Designing a minibinder against an archaeal ArsR-type protein

The target was an ArsR-type helix-turn-helix domain protein from the DPANN group of archaea, and the sequence used may cover just one domain. Its binding site brought together helices from near both ends of the chain, along with adjoining loops.

Target sequence: MVKKEVKIFKALADETRIKVVEFLKDSEKCVCEIIPMTGKSQPAVSQHLRILSEADILGSRKDGTSIYYRVKDKRVLDAIRMLKQD

The starting design was a helical minibinder of 64 residues: QNSDSWLDLLLELITKLAELLERLEEDEDMDKDKANEILNKMKEEYKDSPQASKFIEWFQKIMQ

Predicted structure:
Amino acid sequence: MVKKEVKIFKALADETRIKVVEFLKDSEKCVCEIIPMTGKSQPAVSQHLRILSEADILGSRKDGTSIYYRVKDKRVLDAIRMLKQD
Amino acid sequence: QNSDSWLDLLLELITKLAELLERLEEDEDMDKDKANEILNKMKEEYKDSPQASKFIEWFQKIMQ
């Protein structure tokens, strides 16, 4: 049984977090792009990003004063694609 | 139009599956056999949606 997958599904049980993952599907984005996309406050978005990172769904890197996030677990994108397809 | 219907369906499925996973972690009476029974019932509930059926099957493979 896979404790990692439990954490992944719990992290994805939120509309904002699903939208964040979808926003990052094609490229990494900086936090400055993610916050306006969600329409949520910076503290709320930071918490969402932390939850997704702790589940290993997202990875991050610093580039100067900016933090960039990318999708690390591609299976999550496959799950989204299943529901968007056809 | 339909760009949001996939999100509603995905959130609905994930919410149900997250609840199942929580029971597997916390409920001494919940095991993988009972979880598969729940998942099979869920597949029947969503049998008219190929997308939902594929998602539930994907989840079942992860649970194996």

All structures and binding changes described here were predicted by computation, not observed in experiments. Each mutant was made from, and compared with, the best design so far, called the parent sequence.

The first mutant changed Lys54 to Arg in the binder's third helix, where the lysine had grazed target Met82. Predicted binding was about the same, so the replacement was not kept. Arginine also reached target Gln85, but apparently too lightly to matter.

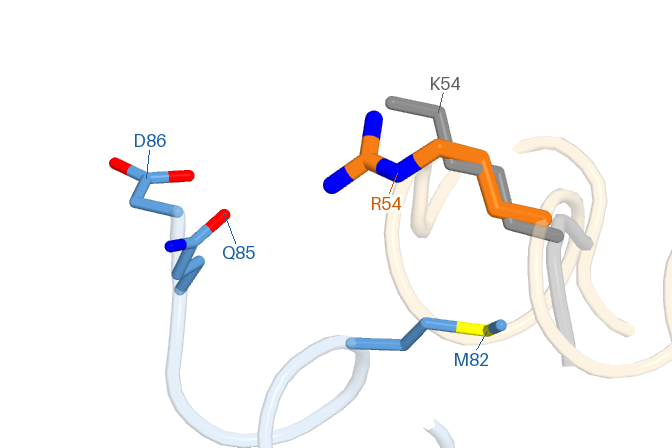
Lys54 to Arg, with the old side chain in gray, the new one in orange and target Met82, Gln85 and Asp86 in blue. Here and below, any dashes link polar atoms that lie close in one sampled model; some don't hold up in repeat predictions, and the text doesn't count them.

Next came Ile14 to Gln and Leu17 to Phe in the binder's first helix. Ile14 had rested against target Leu12 and Ala13, and Leu17 against target Phe9. Predicted binding was weaker, and the pair was dropped. The mutant could not be placed reliably on the target, so a buried polar amide or a crowded ring could only be guesses at the cause.

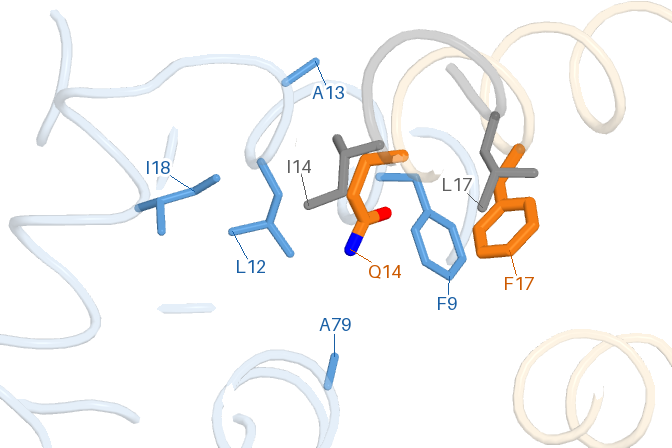
Ile14 to Gln and Leu17 to Phe, near target Phe9, Leu12 and Ala13.

In the same helix, Trp6 to Tyr was paired with Leu11 to Arg. The tryptophan had spanned target Ile18, Glu22, Ile80, Leu83 and Lys84, while the leucine covered target Ala13, Asp14, Glu15 and Ile18. This mutant was set aside with weaker predicted binding. Tyrosine hydrogen-bonded to Glu22 but lost both isoleucines, and arginine only brushed Glu15. Lost nonpolar packing at either position probably outweighed the new bond.

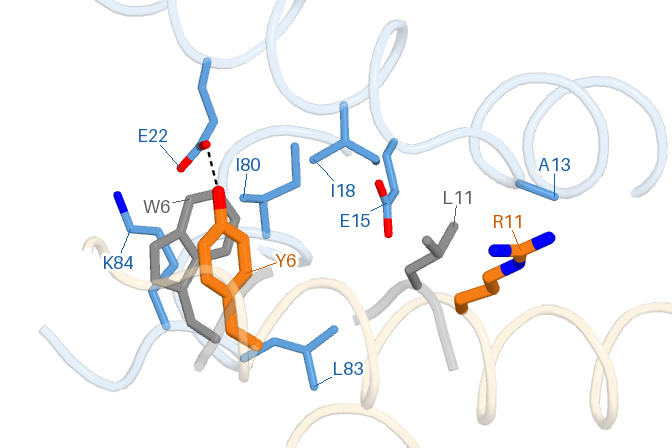
Trp6 to Tyr and Leu11 to Arg, with target Glu15, Ile18, Glu22 and Ile80.

Leu7 to Tyr and Leu9 to Phe altered nearby binder residues. Leu7 had lain against target Glu15, Ile18 and Lys19, and Leu9 against target Leu83. Predicted binding weakened, and the parent sequence stood. Tyrosine added a hydrogen bond to target Glu22, but phenylalanine hardly met Leu83. Binder Trp6 also lost target Ile18, and binder Leu10 lost target Ile80, suggesting that the added bulk disturbed neighboring packing.

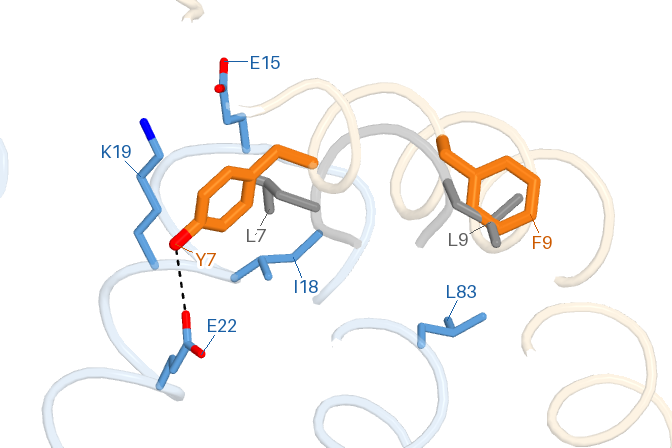
Leu7 to Tyr and Leu9 to Phe, with target Ile18, Lys19, Glu22 and Leu83.

Gln1 to His changed the tip of the binder, a loop residue with no lasting hold on the target. Predicted binding was essentially unchanged. Histidine found no steady partner either and was not retained.

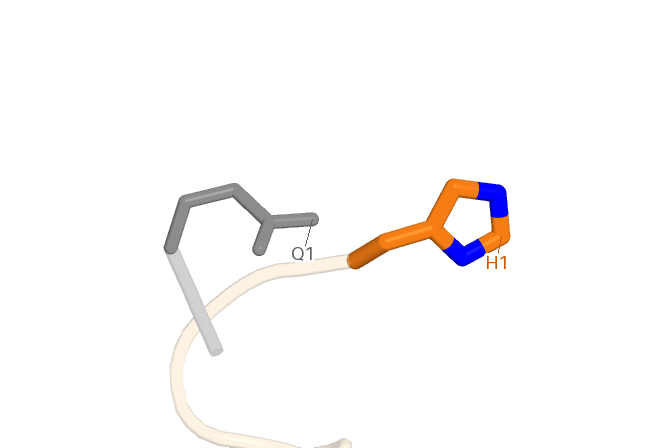
Gln1 to His, with the old binder overlaid on the new pose and no target residue near enough to draw.

Another first-helix mutant combined Leu13 to Gln with Ile14 to Val. Binder Leu13 had skimmed target Leu83, while Ile14 sat on target Leu12 and Ala13. Predicted binding stayed level, and neither replacement was carried forward. Glutamine made no stable contact, whereas valine kept its predecessor's partners and added target Phe9. Position 14 seemed to tolerate a smaller nonpolar side chain.

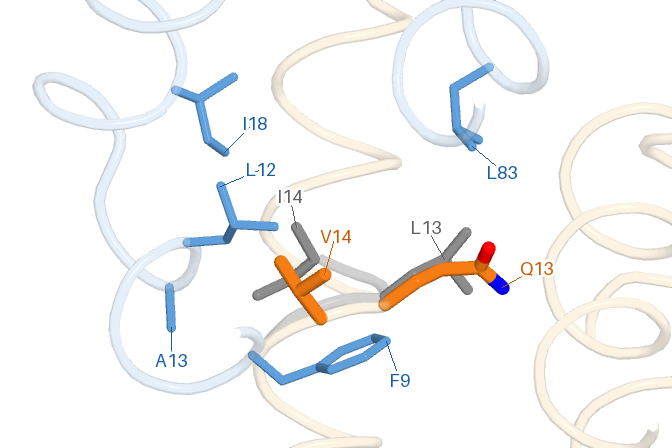
Leu13 to Gln and Ile14 to Val, with target Phe9, Leu12, Ala13 and Leu83.

Farther along that helix, Leu21 to Arg replaced a side chain nestled against target Val6 and Phe9. The result was weaker predicted binding, so leucine stayed. No dependable pose emerged, though a charged group would plausibly be a poor match for those nonpolar partners.

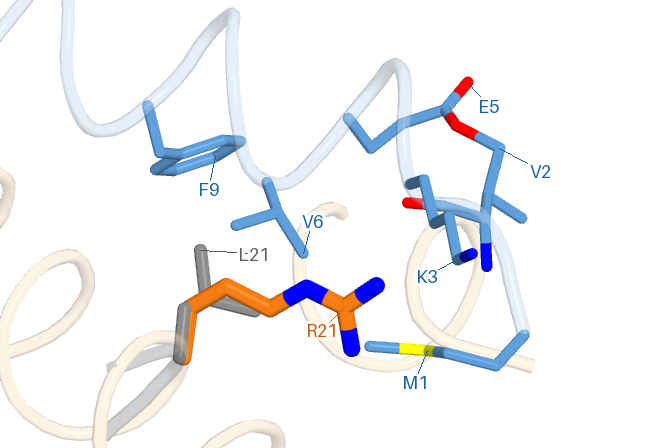
Leu21 to Arg, with the mutant overlaid on the earlier design's pose near target Val2, Glu5, Val6 and Phe9.

The next mutant had a replacement in each binder helix: Leu10 to Met, Leu39 to Ala and Ile62 to Phe. Leu10 had touched target Ile18, Ile80 and Leu83, Leu39 had no regular target partner, and Ile62 met target Glu5. Predicted binding was stronger, and all three entered the parent sequence. Methionine kept the same partners and alanine stayed out of contact, while phenylalanine extended to target Phe9 and Arg75. The ring's wider reach was a plausible explanation, but no replacement was tested alone.

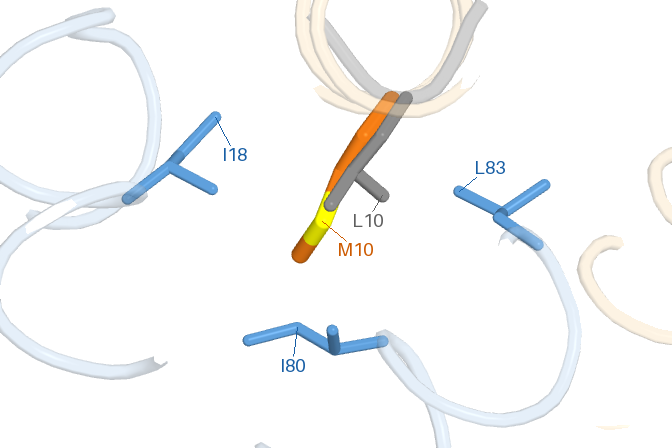
Leu10 to Met, among target Ile18, Ile80 and Leu83.

Trp58 to Phe followed in the third helix, where the tryptophan lay across target Phe9, Arg75, Ala79 and Met82. Binding was predicted to be weaker, so tryptophan remained. The smaller ring held the other partners but lost Phe9, suggesting that the full indole was needed to bridge the target's two helices there.

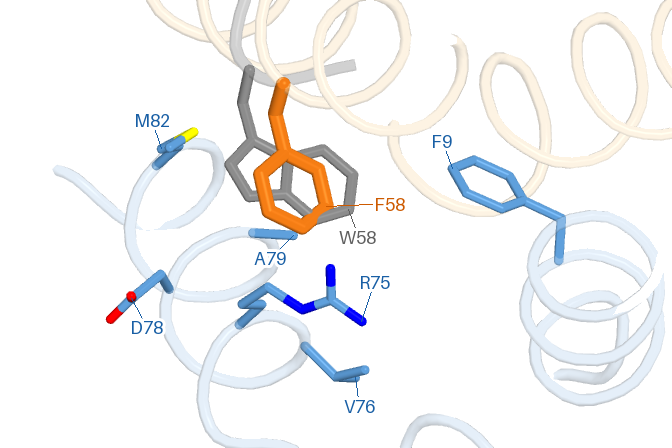
Trp58 to Phe, with target Phe9, Arg75, Ala79 and Met82.

Glu25 to Gln removed a charge from a first-helix residue that leaned on target Lys3 and Val6. It made little difference to predicted binding and was not adopted. Glutamine touched those residues and target Val2 only lightly, while binder Leu24 settled against Val2. The negative charge appeared dispensable.

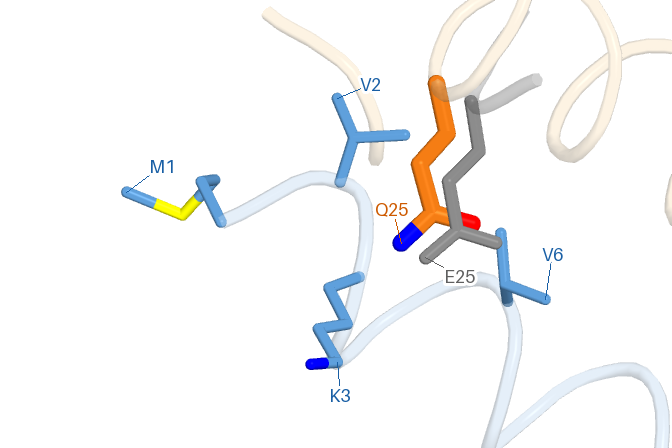
Glu25 to Gln, beside target Val2, Lys3 and Val6.

Met10 to Leu was then combined with Leu21 to Asn. The methionine had contacted target Ile18, Ile80 and Leu83, and Leu21 had covered target Val6 and Phe9. Predicted binding was far weaker, and both were discarded. Leu10 fell short of Ile80, while Asn21 and binder Leu17 both lost Phe9. A polar residue at position 21 was a likely liability, in keeping with the arginine result, although the reversion at position 10 may have shared the cost.

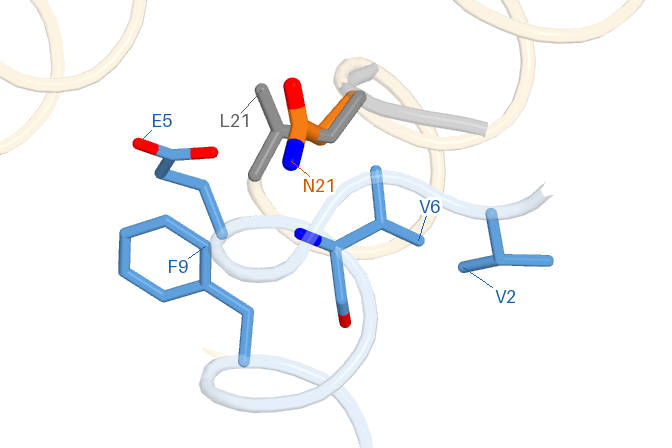
Leu21 to Asn, with target Val2, Glu5, Val6 and Phe9.

In the third helix, Phe55 to Tyr came together with Trp58 to Phe. Phe55 had pressed against target Ala79 and Leu83, beside the tryptophan's bridge from target Phe9 to Met82. Predicted binding became much weaker, leaving the parent sequence in place. Phe58 again lost Phe9, while Tyr55 kept the old partners. Since the drop exceeded that from Trp58 to Phe alone, tyrosine seemed to add a penalty. Its contacts did not show why, though burying a hydroxyl can be costly.

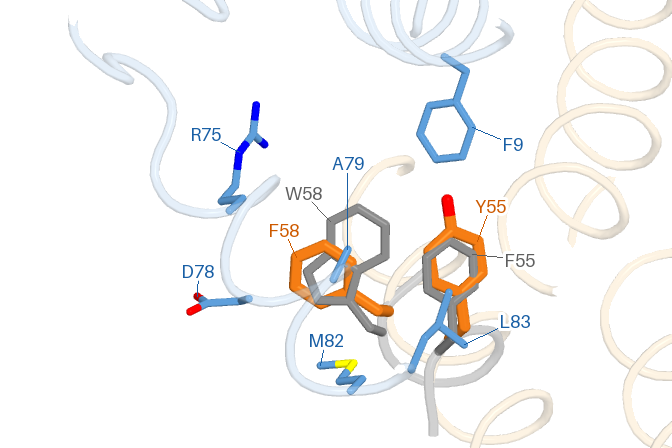
Phe55 to Tyr and Trp58 to Phe, with target Phe9, Ala79, Met82 and Leu83.

Gln51 to Arg changed a third-helix residue that rested on target Leu83. Predicted binding held steady, and glutamine was kept. Arginine hydrogen-bonded to the Leu83 backbone and reached target Gln85, gains perhaps offset by the cost of ordering a flexible side chain.

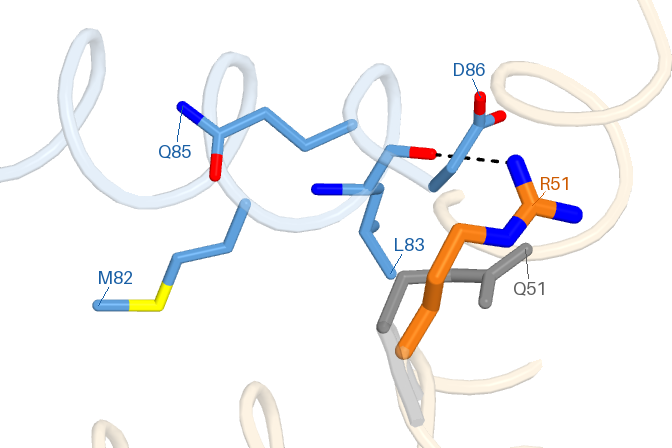
Gln51 to Arg, near target Met82, Leu83 and Gln85.

Lys54 to Arg was tried on the current parent sequence, where the lysine made only glancing contact with target Met82 and Gln85. Predicted binding strengthened, and the replacement was carried forward. Arginine lay against both residues and hydrogen-bonded to their backbones and to the Gln85 side chain, while binder Trp58 gained target Asp78. Because the same replacement had been neutral earlier, the intervening changes at positions 10, 39 and 62 may have positioned it to make these bonds.

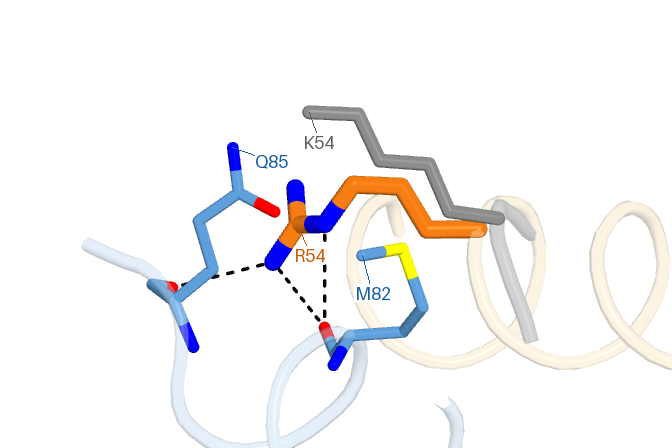
Lys54 to Arg, beside target Met82 and Gln85.

Back in the first helix, Ile14 to Val was paired with Ala18 to Leu. The isoleucine by then touched target Phe9, Leu12 and Ala13, and the alanine only Phe9. Predicted binding was far stronger, and both joined the parent sequence. Valine preserved the existing partners, while leucine spread across target Val6, Phe9 and Lys10. Leucine probably filled space that alanine had left open. Valine's earlier appearance in a neutral mutant fit that reading, although the two may have worked together.

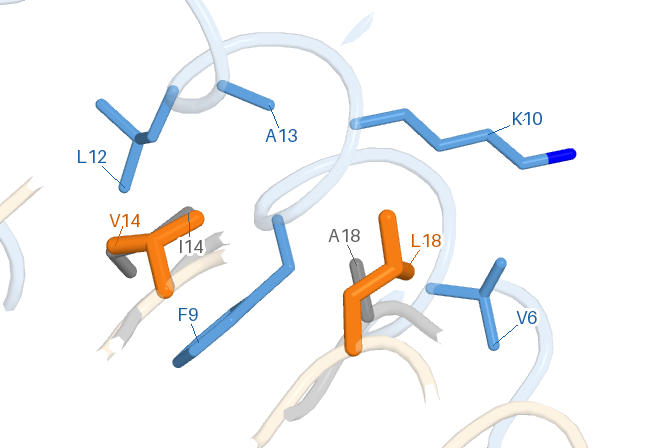
Ile14 to Val and Ala18 to Leu, with target Val6, Phe9, Lys10, Leu12 and Ala13.

A further mutant carried Leu18 to Ala, Glu25 to Leu and Arg54 to Lys. Leu18 had covered target Val6, Phe9 and Lys10, Glu25 had met target Lys3 and Val6, and Arg54 had bonded to target Met82 and Gln85. With far weaker predicted binding, the mutant was not kept. Alanine retained only Phe9, lysine lost the hydrogen bonds, and Leu25 lay against target Val2 and Lys3. The two reversions probably explained much of the loss, leaving the effect of Leu25 unresolved.

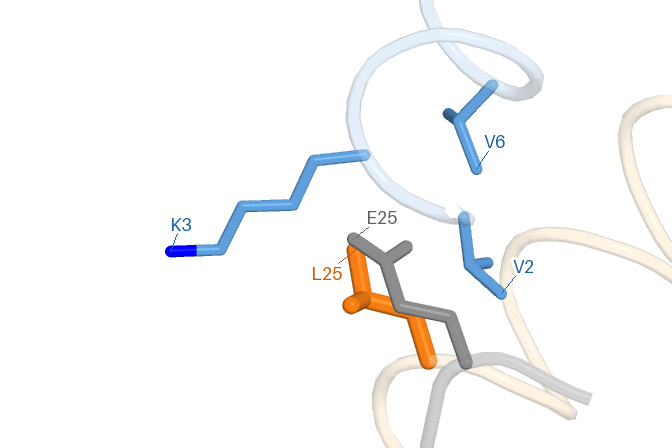
Glu25 to Leu, beside target Val2, Lys3 and Val6.

The best design overall carried Leu10 to Met, Ile14 to Val, Ala18 to Leu, Leu39 to Ala, Lys54 to Arg and Ile62 to Phe. Its predicted binding was far stronger than the starting design's, and its interface was modelled with confidence.

Final sequence: QNSDSWLDLMLELVTKLLELLERLEEDEDMDKDKANEIANKMKEEYKDSPQASRFIEWFQKFMQ

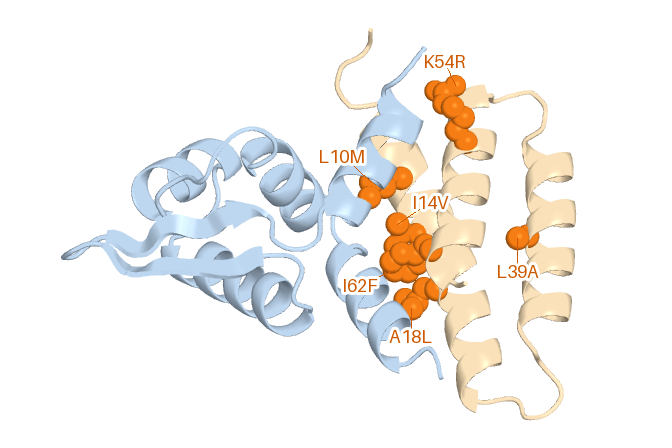
The whole final complex, with the target in pale blue, the binder in pale orange and side chains that differ from the start as orange spheres.

For this target, the predictions favored nonpolar coverage of two patches. Around target Ile18, Ile80 and Leu83, that meant binder Trp6 and Met10, leucines at 7, 9 and 11, and Phe55. Around target Val6 and Phe9, it meant a branched nonpolar residue at binder position 14, leucines at 17, 18 and 21, and the rings of Trp58 and Phe62. At the edge, binder Arg54 helped when it could hydrogen-bond to the target's backbone.

The predictions disfavored a smaller ring at binder position 58, a charge at 21 and, alongside Phe58, a hydroxyl at 55. Mutants with polar residues at 11, 14 or 21, a smaller ring at 6, or aromatics at 7 and 9 also had weaker predicted binding, although those replacements came in pairs. Across these mutants, keeping the nonpolar patches closely covered appeared to matter more than adding a hydrogen bond.